The target is a WYL domain-containing protein.

Target sequence: MNGLIAAAIEQRRLLKLVYSAGSRIVEPHVYGRTSDSKELLRCYQLAGESASRHRAGWKLLRARDVAAIEVLDVRFEPRAGYKPGDPAIRQVFARV

Starting binder sequence: SPEVREERSRLKREILPILRELFERGKISDRAAWRLIVRIASEPDPEALREAKERLREMARRN

Folding the sequences together gives this model.
Amino acid sequence: MNGLIAAAIEQRRLLKLVYSAGSRIVEPHVYGRTSDSKELLRCYQLAGESASRHRAGWKLLRARDVAAIEVLDVRFEPRAGYKPGDPAIRQVFARV
Amino acid sequence: SPEVREERSRLKREILPILRELFERGKISDRAAWRLIVRIASEPDPEALREAKERLREMARRN
């Protein structure tokens, strides 16, 4: 379990993630574990440093693919229309 | 100063929704959104944040 991801969700702060396909800024909404023990982060991507193929929108990221995390001093409100209960995430560590 | 930190926090809360709207409307690029978010997160000067907010409001008023 990654404590920085969980804390950012609880505090509703943006995350800057170094991810396998480049850096992203996201609104982290749900973090938890799948039935096959993968840790997933449901987030809304606001911007990507070099992600021309990954525009804004909902993303489901593997925590294993996150190389570095910076919690930004910017808060967000949960997205309108966000629905709790992601079927992929069986055990929730944190949610907004 | 606690008063400066409070004002910066308030301004950031006002800026982010405007930025989200502009990005969803395609009015700013991924790179511009990235740079702006990184800048406002670390900006120590409330006046700079107020100016950024007004600039974003101006952009949002355009078609």

All structures and effects on binding described here are computed predictions, not laboratory measurements.

## Mutant 1

V38→L alters a residue in the binder's second helix that only grazes target I25. The predicted interface is plausibly more stable, and this mutant becomes the reference, the best design so far. Leucine rests against target I25 and L72, its extra length probably reaching a hydrophobic strand surface that valine leaves poorly covered.

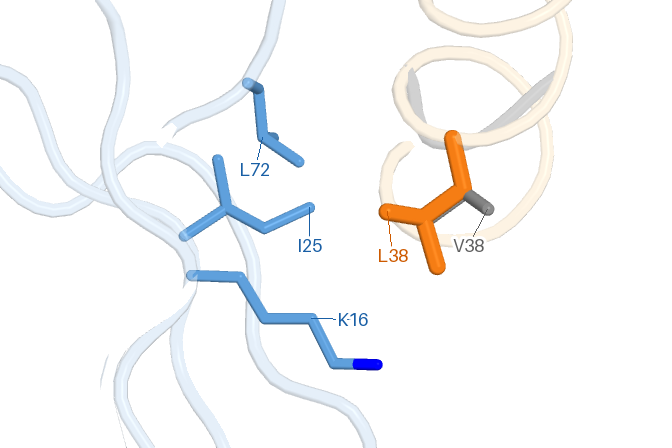
V38→L near target K16, I25 and L72, with the old side chain gray, the new one orange and target residues blue. In every panel, a dashed line is a polar contact in that particular model; the text follows the consensus of the predictions, so the two can differ.

## Mutant 2

R8→H, I37→L, L38→M and A41→V come together. Binder I37 and L38 cover target I25, L46 and L72, while R8 and A41 brush the target's D73 loop. On this prediction, binding would be much weaker. No reliable placement emerges; reshaping neighbouring hydrophobic residues may spoil the fit, but no single substitution can be blamed.

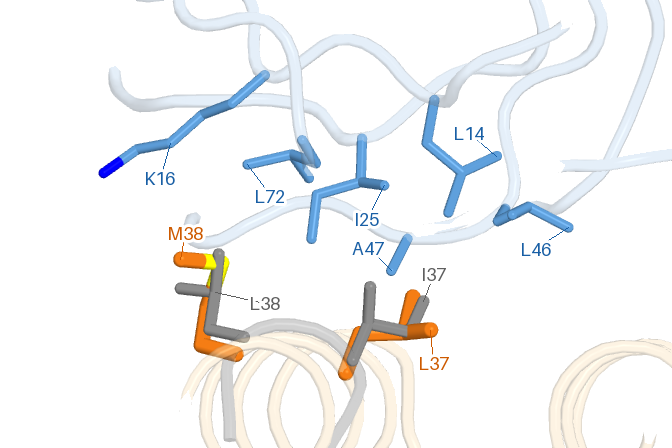
I37→L and L38→M near target I25, L46 and L72.

## Mutant 3

The substitutions are F23→L, E24→M, G26→D and A33→F. Binder F23 contacts target L46 and A56, E24 pairs with target R79, A33 skims target A47, and G26 has no steady partner. This binder is expected to bind far less tightly. F33 meets target L46 and A47, but L23 scarcely reaches L46, the salt bridge disappears, and binder I37 leaves L46 for L14. The losses apparently outweigh the added ring.

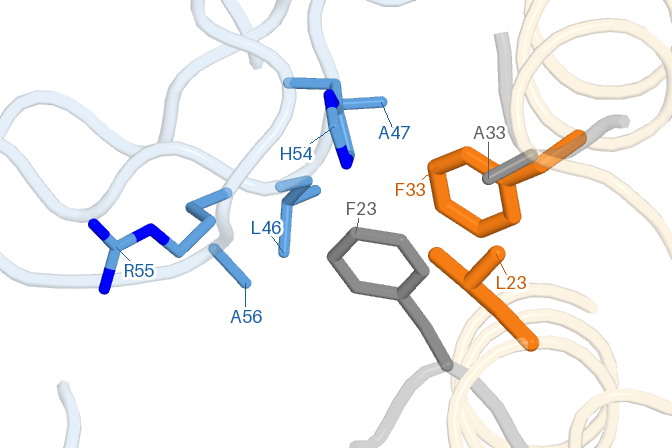
F23→L and A33→F near target L46, A47 and A56.

## Mutant 4

W34→F replaces a binder ring lying across target K16, S23–I25, G48 and E49. The computed call is no difference, so the reference stands. Phenylalanine gives up target K16 and adds A47, suggesting that a smaller ring covers this patch adequately.

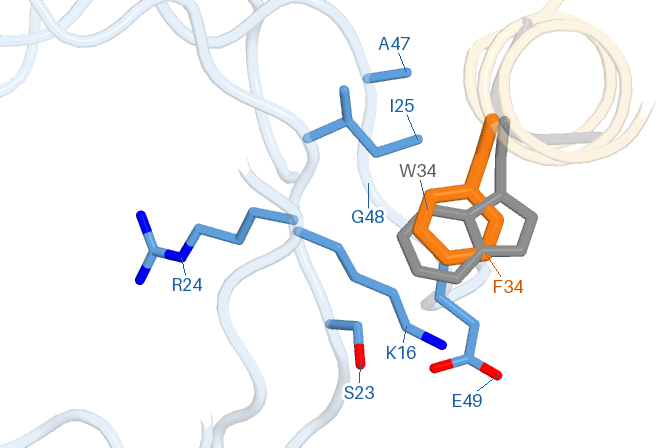
W34→F near target K16, S23–I25 and A47–E49.

## Mutant 5

S42→K changes a second-helix residue without steady target contact. The modelled complex is about as tight as before, and the substitution is not kept. Lysine forms a salt bridge with target E70, but such a peripheral pair may barely repay the cost of displacing water.

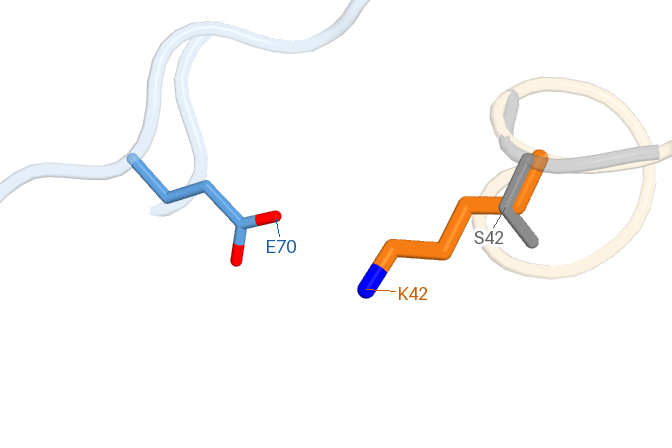
S42→K near target E70.

## Mutant 6

I37→Y replaces the binder residue seated against target I25 and L46. The predicted interface is much less stable. Tyrosine keeps both partners and adds target A47, while binder L16 loses target L14. The bulky ring may prevent the neighbouring helix from settling closely.

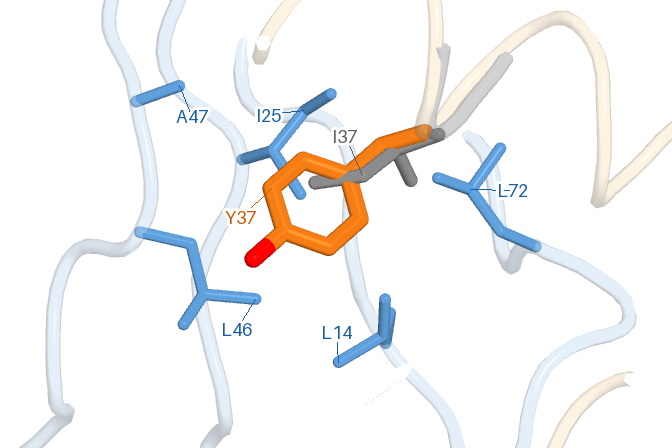
I37→Y near target L14, I25, L46 and A47.

## Mutant 7

E3→R, K12→R and P17→K in the first helix accompany W34→F. Binder K12 forms a salt bridge and a backbone hydrogen bond with target D73, W34 covers the patch around target I25, and E3 and P17 have no steady partners. On this prediction, binding would be stronger, and all four substitutions enter the reference.

R12 keeps the salt bridge and adds target V74, binder R20 hydrogen-bonds to the backbone of target E77, and R3 and K17 make no steady contact. Since W34→F alone is neutral, the gain probably involves the first helix, perhaps through arginine's reach or the removal of a helix-distorting proline.

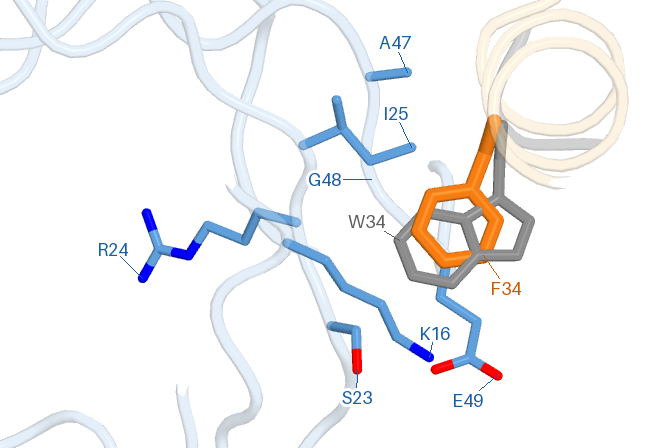
W34→F near target S23–I25 and A47–E49.

## Mutant 8

S42→K returns in the new reference, where the serine still lacks a target partner. This binder is expected to bind about as tightly, and serine stays. Lysine now only brushes target E70, consistent with that pairing being dispensable.

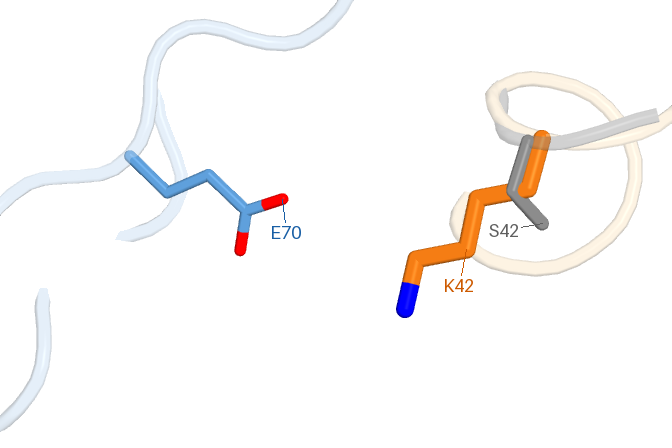
S42→K beside target E70.

## Mutant 9

R13→A, A33→T, A41→N and L56→F come together. Binder R13, A33 and A41 lightly touch target R75, A47 and L72–V74, respectively; L56, in the third helix, has no steady partner. The computed call is better, and this mutant becomes the reference.

N41 lies against target L72 and V74 and hydrogen-bonds to the D73 backbone, T33 meets target A47, and F56 stays off the interface. A13 nestles against target R75, which gains a hydrogen bond from binder S9. Removing a positive charge beside R75 and fitting its loop more closely could both help, though neither is isolated.

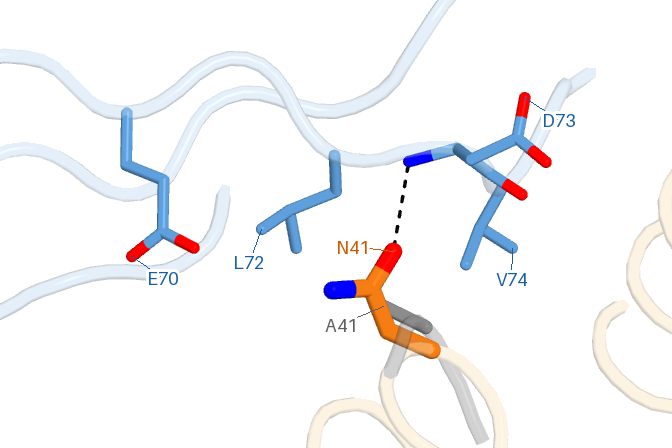
A41→N near target L72, D73 and V74.

## Mutant 10

The substitutions are R12→Q, D30→E, T33→G and I40→V. Binder R12 pairs with target D73 and, like I40, contacts V74; D30 and T33 meet target A47, with D30 also hydrogen-bonding to the G48 backbone. The modelled complex is about as tight, leaving the reference unchanged. Q12 loses the salt bridge, but binder R8 takes it over, and E30 shifts to target R55 and A56. These replacements may offset the fainter contacts of G33 and V40.

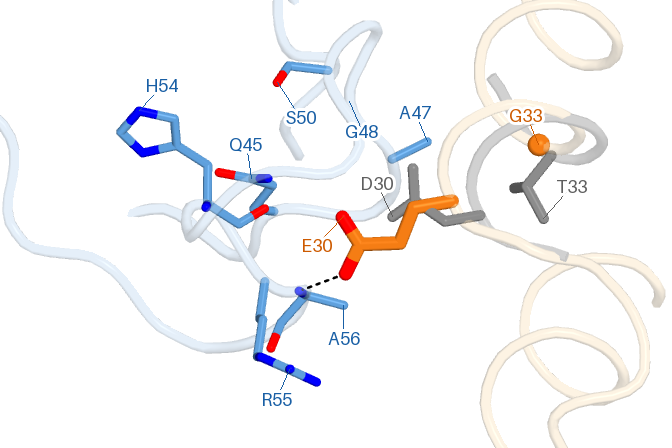
D30→E and T33→G near target A47, G48, R55 and A56.

## Mutant 11

K17→Y replaces a binder lysine that now forms a salt bridge with target E77. The predicted interface is plausibly as stable as before, and lysine is retained. Tyrosine finds no steady partner and binder I40 loses target V74, so neither contact seems essential here.

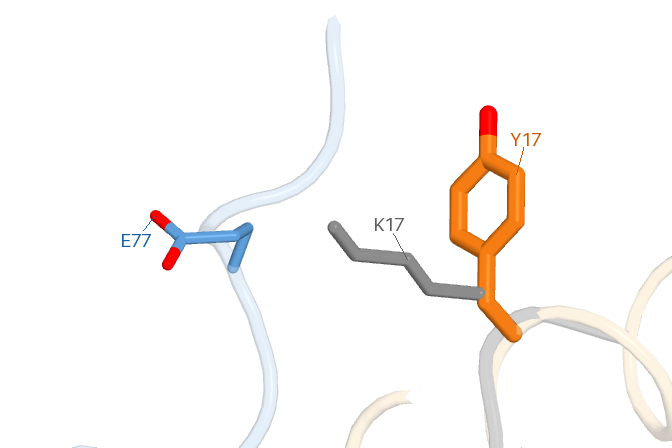
K17→Y near target E77.

## Mutant 12

A13→E, F34→I, L38→V and N41→Y alter binder residues that contact, respectively, target R75, the I25 patch, I25 and L72, and the L72–V74 loop. On this prediction, binding would be far weaker. The binder docks differently, with Y41 against target L14, L46, V74 and F76, and E13 paired with R79. Shrinking positions 34 and 38 while enlarging 41 probably destroys the second helix's original fit.

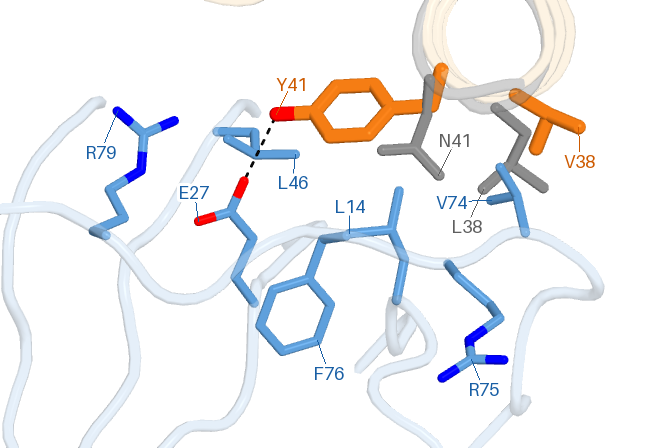
N41→Y and L38→V, with the designs superimposed, near target L14, L46, V74 and F76.

## Mutant 13

A13→R and N41→A restore starting residues, alongside R39→A and P44→G. Binder A13 contacts target R75 and N41 holds the D73 backbone; R39 and P44 lack steady partners. This binder is expected to bind far less tightly. It shifts position, leaving R13 unengaged and A41 just touching target A47. Both residues occur in earlier references, so the other substitutions or the changed context probably contribute.

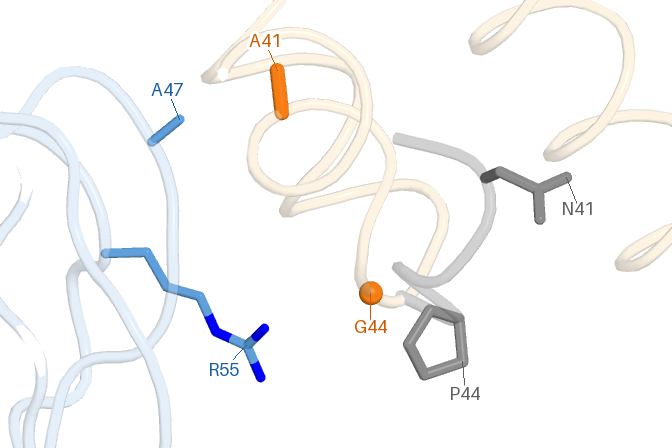
N41→A and P44→G, with the designs superimposed, near target A47 and R55.

## Mutant 14

S9→K, R20→K, F23→L and I40→R come together. Binder S9 hydrogen-bonds to target R75, R20 pairs with target E27 and contacts L46, and F23 and I40 meet target A56 and V74. The computed call is much worse. The binder cannot be placed with confidence. New positive charges near target R75 and beside hydrophobic V74 are possible causes, as is shortening residues 20 and 23.

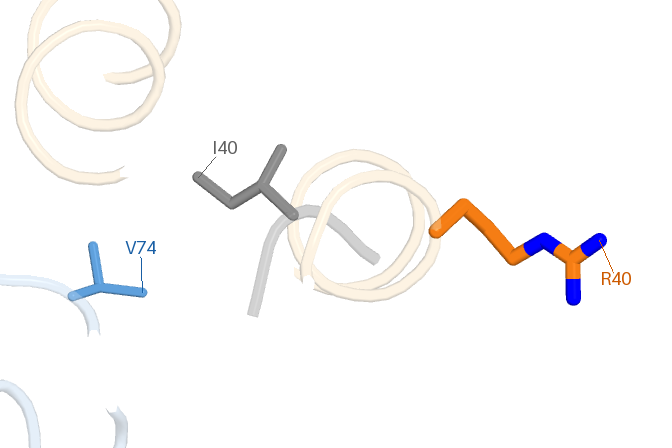
I40→R, with the designs superimposed, near target V74.

## Mutant 15

The substitutions are L16→W, D30→E, T33→L and F34→Y. Binder L16 sits against target L14, V74 and F76, while the others gather around target A47. The modelled complex is weaker. W16 extends to target L46 and hydrogen-bonds to E27, and L33 also moves onto L46, which binder R20 and I37 lose. E30 and Y34 keep most earlier contacts. The larger side chains may be displacing better-fitting ones.

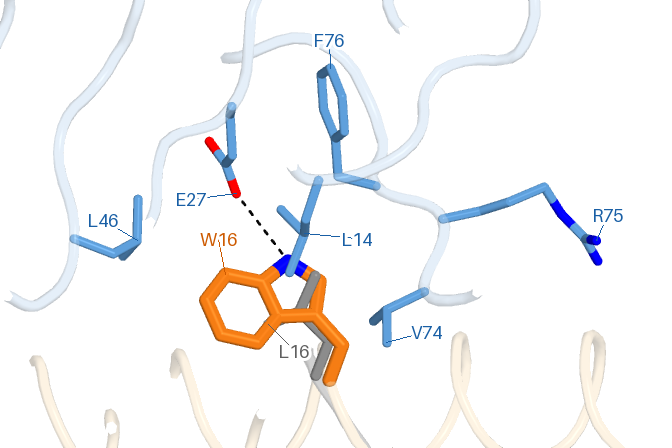
L16→W near target L14, E27, L46, V74 and F76.

## Mutant 16

K17→R changes the binder's partner for target E77. The predicted interface is plausibly as stable as before, and the reference stands. Arginine preserves the salt bridge, but the similar results with lysine and tyrosine suggest that this position contributes little.

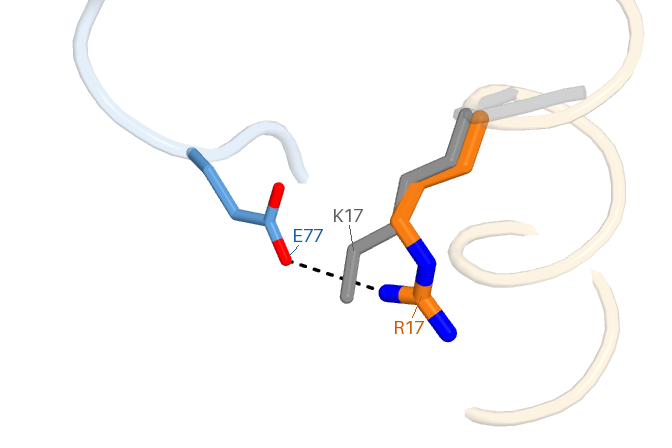
K17→R near target E77.

## Mutant 17

E6→N, S9→F, A13→D and I40→N alter the binder residues along target R75 and, at position 40, against V74. On this prediction, binding would be far weaker. The binder reorients: residues 6, 9 and 13 have no steady contacts, and N40 hydrogen-bonds to the target's G48 backbone. A bulky ring beside R75 and a polar group beside V74 may together dislodge it.

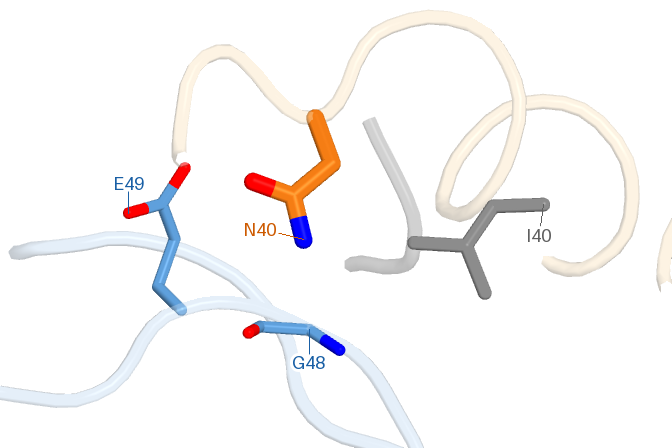
I40→N, with the designs superimposed, near target G48 and E49.

## What the target favors

The best design is mutant 9, which also carries the substitutions of mutants 1 and 7. Its interface is confidently modelled, and its predicted binding is far better than the starting design's.

Final binder sequence: SPRVREERSRLRAEILKILRELFERGKISDRATFRLILRINSEPDPEALREAKERFREMARRN

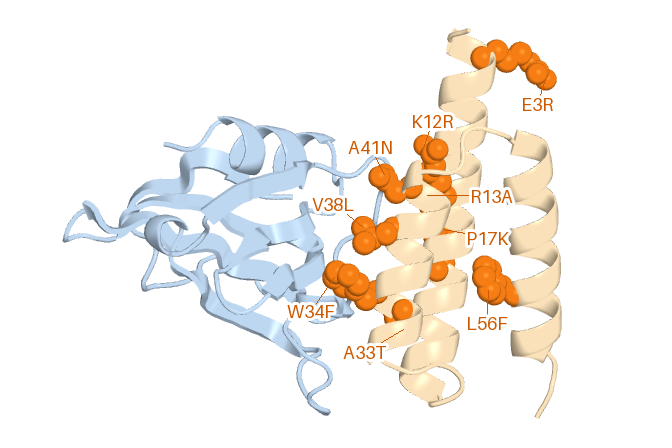
The final complex, with the target pale blue, the binder pale orange and side chains that differ from the start as orange spheres.

The predictions favor closely fitted hydrophobic side chains over target L14, I25, L46 and L72. Single substitutions give the clearest evidence: binder position 38 prefers leucine to valine, 37 prefers isoleucine to tyrosine, and 34 accepts phenylalanine or tryptophan. Binder L16 and F23 extend this surface, though their importance is inferred from combined changes.

Around it, the predictions favor small residues at binder positions 9 and 13 beside target R75, an aliphatic residue at 40, and asparagine at 41 for the target's D73 backbone. Binder R12, R20 and E24 complement target D73, E27 and R79, and D30 engages the G48 backbone, but none is tested alone. Salt bridges from binder positions 17 and 42 bring no clear predicted benefit. The changes to avoid are added bulk at 37 and, less certainly, large rings at 9, 16 or 41 and combinations that shrink the hydrophobic side chains at 23, 34 and 38.